Engineer: The target is an acylphosphatase from Planctomycetota, and its site is a glycine-rich loop with the helices beside it. The design is a 94-residue minibinder.

Target sequence: MIPTSQTTSERVVFLGRVQGVGFRQRTRSLARRFPVIGYVRNQADGSVELVVQGPMTGVNGLIEAIEADFAGMISQSERQPWPRSEEFAGFDIRF

Starting binder: QKKKITKKEYRELMQLMDNYMDKIVEGEPGKKEKKAIEKAIKKYSKYKEVKKLLKKAIKKGKKYEKPYGKKEKGLKEFMKEGAEINEKLEKLVQ

Predicted starting complex, target first:
Amino acid sequence: MIPTSQTTSERVVFLGRVQGVGFRQRTRSLARRFPVIGYVRNQADGSVELVVQGPMTGVNGLIEAIEADFAGMISQSERQPWPRSEEFAGFDIRF
Amino acid sequence: QKKKITKKEYRELMQLMDNYMDKIVEGEPGKKEKKAIEKAIKKYSKYKEVKKLLKKAIKKGKKYEKPYGKKEKGLKEFMKEGAEINEKLEKLVQ
Repeated sequence: MIPTSQTTSERVVFLGRVQGVGFRQRTRSLARRFPVIGYVRNQADGSVELVVQGPMTGVNGLIEAIEADFAGMISQSERQPWPRSEEFAGFDIRF
Repeated sequence: QKKKITKKEYRELMQLMDNYMDKIVEGEPGKKEKKAIEKAIKKYSKYKEVKKLLKKAIKKGKKYEKPYGKKEKGLKEFMKEGAEINEKLEKLVQ
């Protein structure tokens, strides 16, 4: 387990043709390749929310992998720091 | 025959597409999710374009139902085709 003091926490909102395309499951599958925890979920406005915590290299690696897989489908990725107000047991799809 | 759908109907169809696409991407056949789309094909039988697009989603998904032989390029193409179907469904919104 990586100490929380050595990790970063980010929220990413993906805009574009990102719902109805297997985005959530693909993101969960990709997340298994990195030492990250958090969740991915659809939002009512048609976007996808990712909340991800882990070492900076893992968080960046996941985001880059998602953007590569969905190149041409994602129109914009909005990244921001995200407070560590919630503990995660792993990486899950949230509804 | 009807040519347009409501926003509520569009959201319903997107949820069905999400459920099916997630299963195929996971490497599962998505039998229950496919049946839900088949029920929607019957429900929207008077919407010729909706029926056509839902049948196309199932046809494309059958190529990836088995855990064998699935390649990253093929999966990315499948997800892209799903986005194209969803775009066409969105254009039917009133």

Analyst: The target's loop spans R17 to G22 and leads into a helix bearing R24, Q25 and R26, with N42, F70 and M73 nearby. The binder faces it with helices 1 and 4. Nothing here is measured in a lab: the structures and the effect of each change are computed.

Engineer: What does M21W do in binder helix 1?

Analyst: It makes a far poorer predicted binder. The methionine rests against target G20 and V21, whereas with tryptophan the model cannot place the binder reliably. The large ring probably lacks room against that loop.

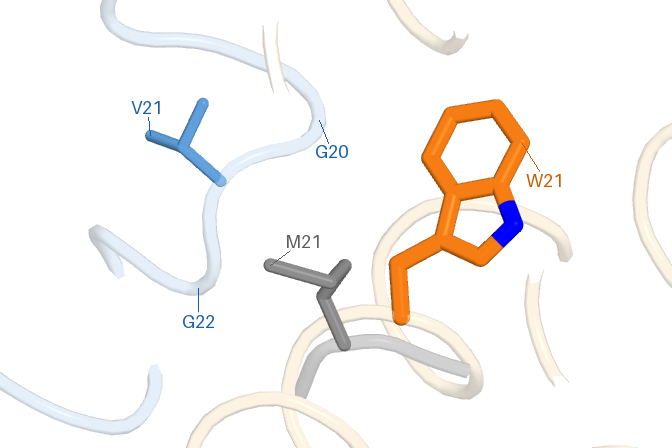
M21W beside target G20, V21 and G22, with the old side chain gray, the new one orange and target residues blue. These views use one predicted model apiece and draw its polar contacts as dashes; some don't hold up in repeat predictions, and the text doesn't count them.

Engineer: And M17I, a turn earlier?

Analyst: That is a better predicted binder, and becomes the best design so far. Methionine lies against target G20 and isoleucine only grazes it, so the benefit may be indirect. Binder R11 and N19 gain hydrogen bonds to the target's A44 backbone and R24, respectively, though salt bridges to target D69 and R17 disappear.

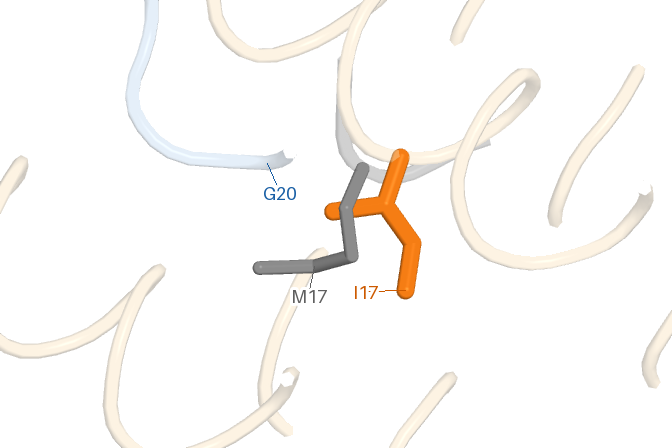
M17I beside target G20.

Engineer: What about I17R with D22W?

Analyst: The pair gives a far poorer predicted binder, with no dependable placement. Binder D22 normally forms a salt bridge with target R24 and a hydrogen bond to the Q25 backbone. Tryptophan cannot copy that, and arginine brings positive charge to an arginine-rich site. Either could be responsible.

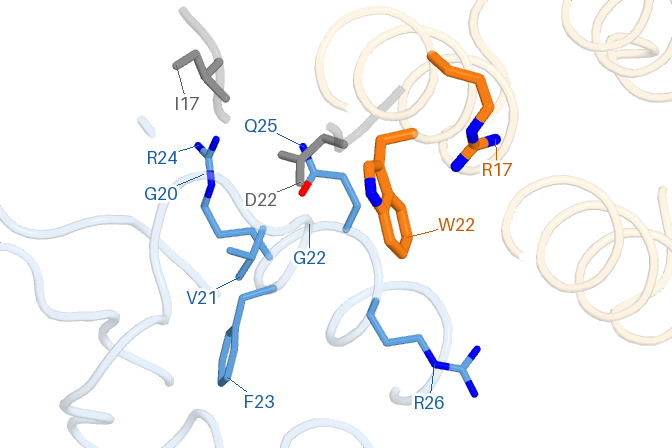
D22W and I17R beside target G20 through R26.

Engineer: How do E72Y, in a binder loop, and A83E, in helix 4, fare together?

Analyst: They yield a far poorer predicted binder whose position is uncertain. Tyrosine removes the charge that pairs with target R26, while glutamate puts a longer, charged group where alanine fits against target R17 and M73. Their effects cannot be separated.

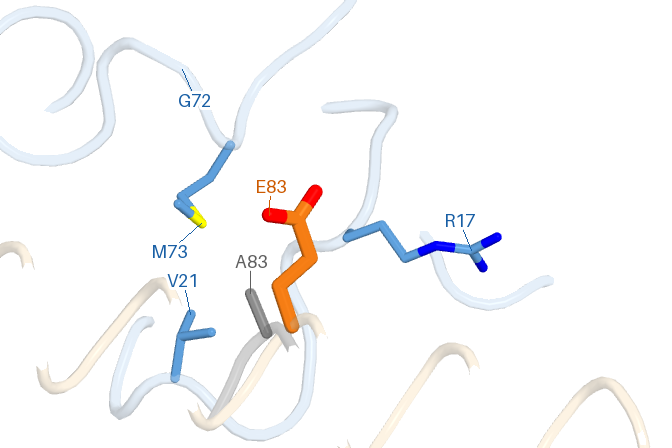
A83E beside target R17, V21, G72 and M73.

Engineer: Back in helix 1, what comes of V25Y?

Analyst: A far poorer predicted binder. Valine nestles against target Q25 and R26, but the tyrosine variant finds no convincing fit, perhaps because its ring is too bulky.

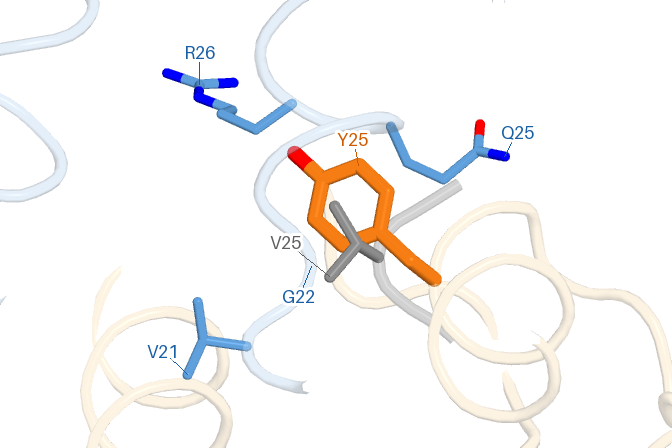
V25Y beside target V21, G22, Q25 and R26.

Engineer: What does A83S do alone?

Analyst: It is a poorer predicted binder. Serine keeps alanine's contact with target M73 but loses the one with R17, and binder M21 slips off target V21. A polar hydroxyl may suit this partly greasy patch less well than a methyl group.

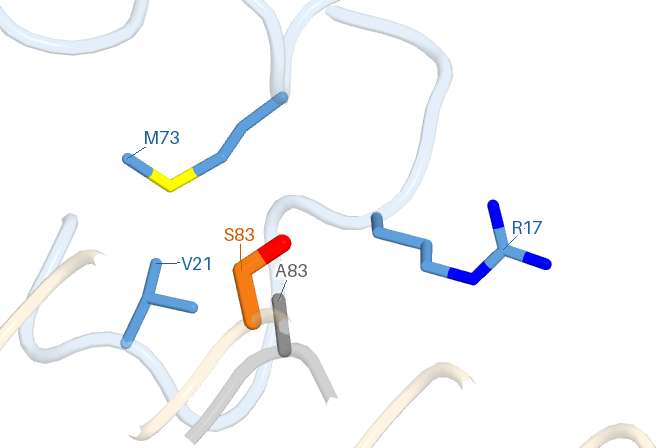
A83S beside target R17, V21 and M73.

Engineer: And D22P?

Analyst: Also a poorer predicted binder. The aspartate's salt bridge to target R24 and hydrogen bond to Q25 vanish, and the binder shifts, leaving proline against target Q25 and F95. Losing the acid probably matters, and proline may also distort the helix.

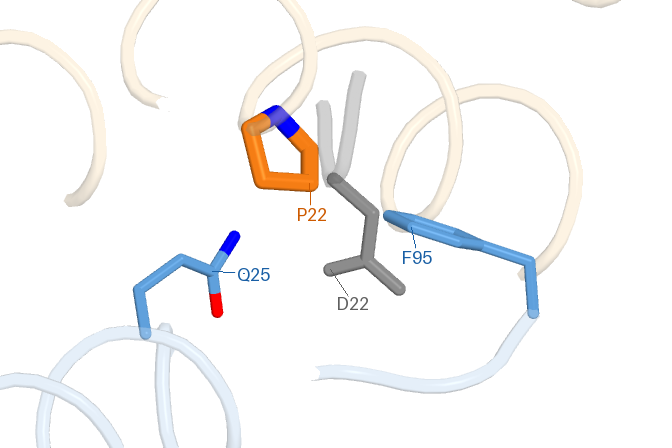
D22P beside target Q25 and F95, with the old binder laid onto the new pose.

Engineer: What happens with M14T, earlier in helix 1?

Analyst: The result is a far poorer predicted binder. Both side chains merely brush target Q19 and G20, so local contacts do not explain it. Elsewhere, binder D18 loses contact with target R24, and binder V25 with target R26, suggesting altered seating of the helix.

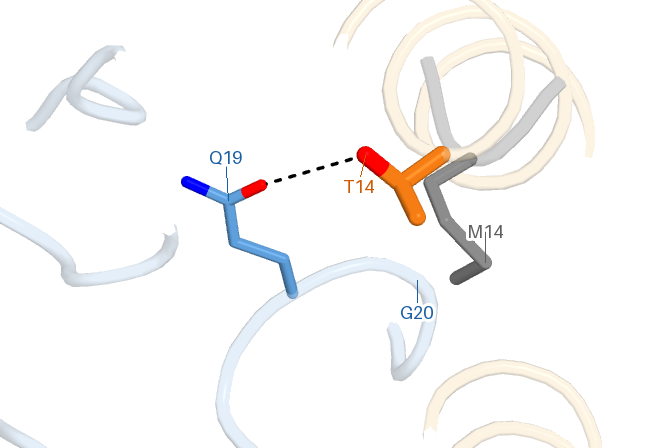
M14T beside target Q19 and G20.

Engineer: How about reversing a charge in helix 4 with E90R?

Analyst: That makes a poorer predicted binder. Glutamate forms a salt bridge with target R17, while arginine makes no lasting contact with the target. The likely cost is the lost attraction, possibly with some repulsion.

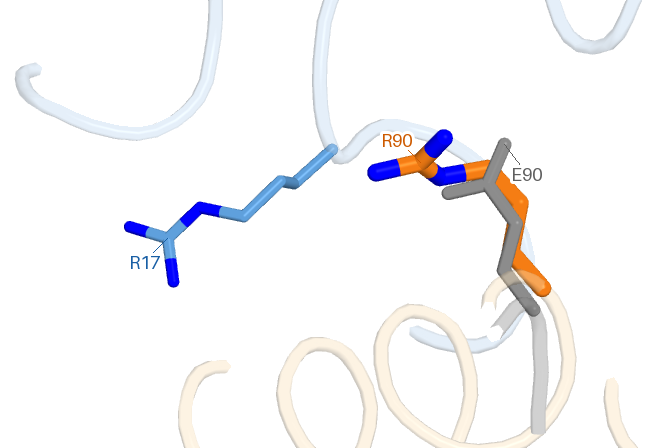
E90R beside target R17.

Engineer: What does M14I give?

Analyst: A far better predicted binder, which is now the best design so far. Isoleucine settles against target Q19, which methionine only skims. Binder Q15 gains a hydrogen bond to target N42, and binder D18 adds a salt bridge to target R24 and a hydrogen bond to the V21 backbone. The branched hydrophobic side chain may seat the helix more snugly.

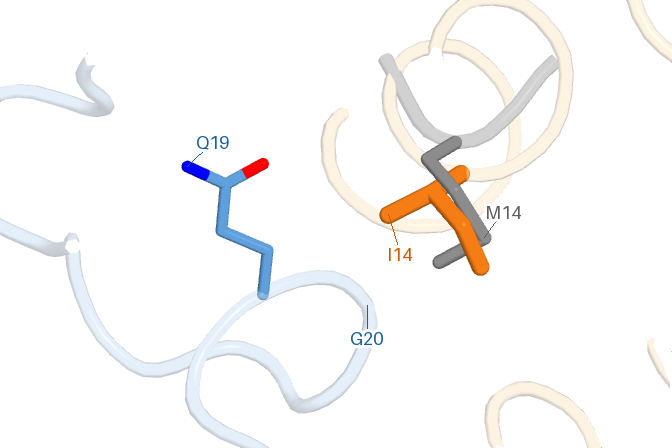
M14I beside target Q19 and G20.

Engineer: What about D18Q with M21Q?

Analyst: Together they make a far poorer predicted binder, with no trustworthy arrangement. Binder D18 hydrogen-bonds to the backbone of target G20, V21 and G22, and also engages R24 and N42. Such loops often cradle an anion, so neutral glutamine is plausibly a weak substitute. But the other change puts a polar group against target V21, so neither takes sole blame.

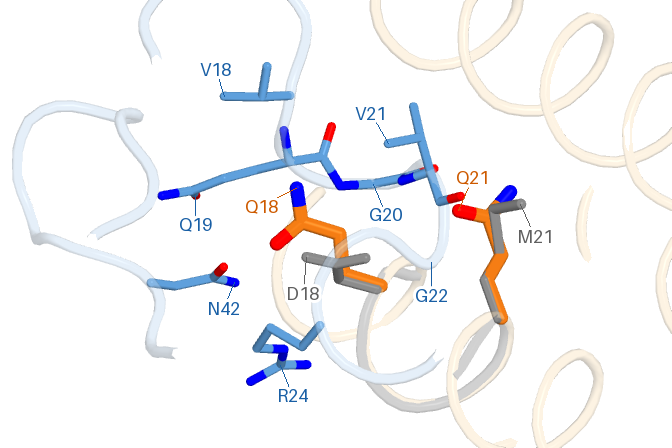
D18Q and M21Q beside target V18 through G22, R24 and N42, with the variant laid onto the earlier design's pose.

Engineer: And I14V with E72A?

Analyst: This variant is a far poorer predicted binder, and its docking is unresolved. Valine shortens the side chain resting on target Q19, and alanine removes the salt bridge to target R26. Either loss, or both, could account for it.

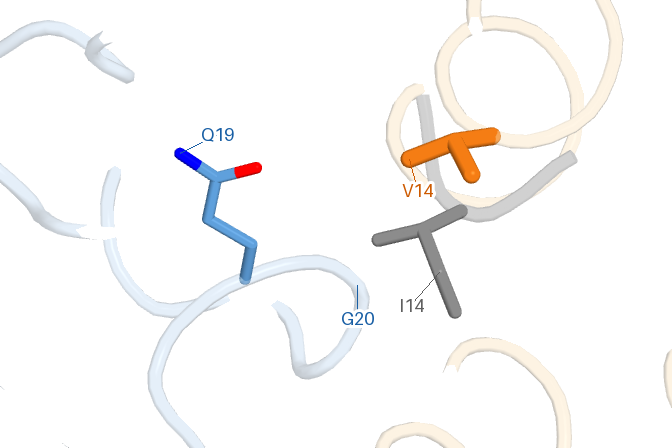
I14V beside target Q19 and G20.

Engineer: How does D22G with N86Q turn out?

Analyst: As a far poorer predicted binder. Glycine gives up the salt bridge to target R24 and hardly reaches G22 and Q25. In helix 4, glutamine still leans on target R17 but lacks asparagine's hydrogen bonds to R17 and the Q19 backbone. Both helices lose polar anchors, so the cost may be shared.

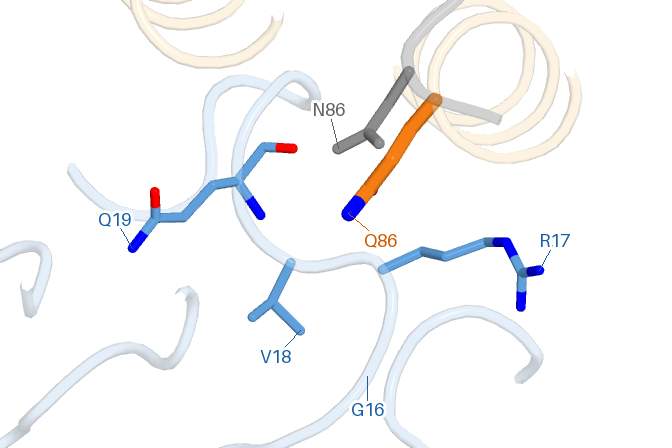
N86Q beside target G16, R17, V18 and Q19.

Engineer: What does M79F do in helix 4?

Analyst: It produces a far poorer predicted binder. Methionine fits among target V21, R26 and F70, while phenylalanine leaves the model unsure where the binder sits. The rigid ring may not fit the space available.

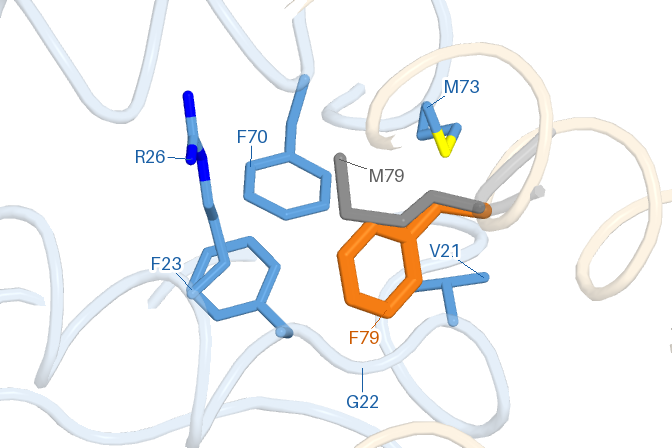
M79F beside target V21, G22, F23, R26, F70 and M73, with the variant laid onto the earlier design's pose.

Engineer: And M21A with M79F?

Analyst: That combination is a better predicted binder and becomes the best design so far. Alanine keeps methionine's contact with target V21. Binder F79 lies against target R26 and F70, giving up V21 but adding D69 and M73. Since M79F alone fares badly, the smaller residue at binder position 21 probably makes room for the ring. M21A alone is untested.

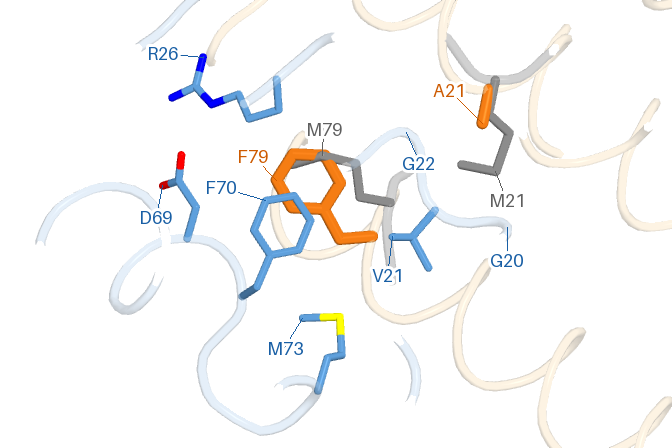
M79F and M21A beside target G20, V21, G22, R26, D69, F70 and M73.

Engineer: What about I14Y?

Analyst: It is a far poorer predicted binder. Isoleucine's fit against target Q19 gives way to a complex with no settled geometry, suggesting that tyrosine is too large here.

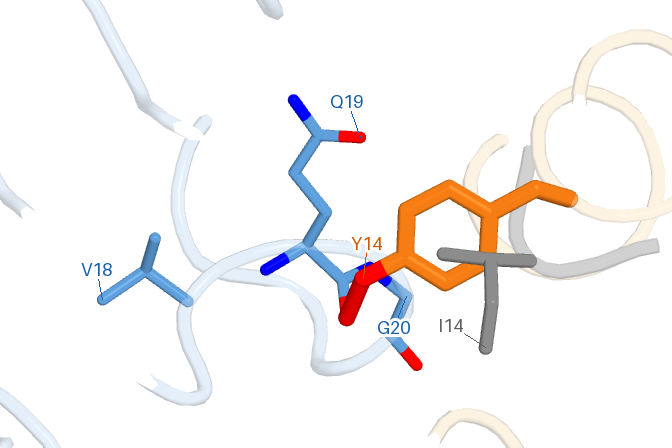
I14Y beside target V18, Q19 and G20.

Engineer: Which design is best overall?

Analyst: The one carrying M14I, M17I, M21A and M79F. It is a far better predicted binder than the start, with a confidently modelled interface.

Its sequence: QKKKITKKEYRELIQLIDNYADKIVEGEPGKKEKKAIEKAIKKYSKYKEVKKLLKKAIKKGKKYEKPYGKKEKGLKEFFKEGAEINEKLEKLVQ

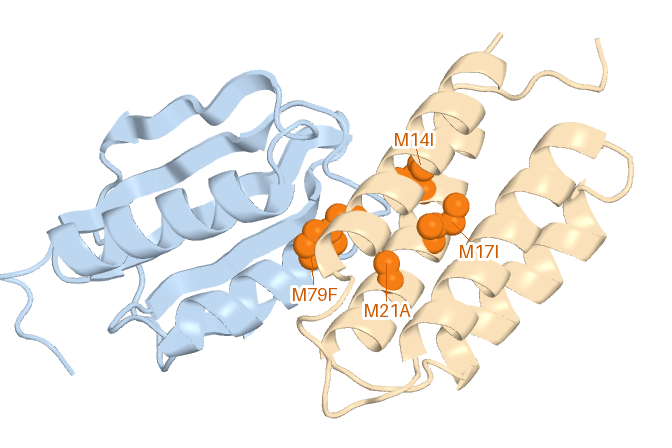
The final complex, with the target pale blue, the binder pale orange and side chains that differ from the start as orange spheres.

Engineer: So what does this target want from a binder?

Analyst: The predictions favor acids facing its loop and arginines: binder D18 at the loop backbone, D22 at target R24, E72 at target R26 and E90 at target R17. Binder N86 adds hydrogen bonds to target R17 and Q19. Support for D18, E72 and N86 is less direct, coming from contacts and paired changes.

Around these, the predictions favor closely fitted hydrophobic side chains: isoleucine at binder positions 14 and 17, valine at 25 and alanine at 83. Phenylalanine at 79 suits the target's F70 and M73 patch when paired with alanine at 21. They argue against large aromatics at binder positions 14, 21 and 25, threonine at 14, serine at 83, proline at 22 and a positive charge at 90.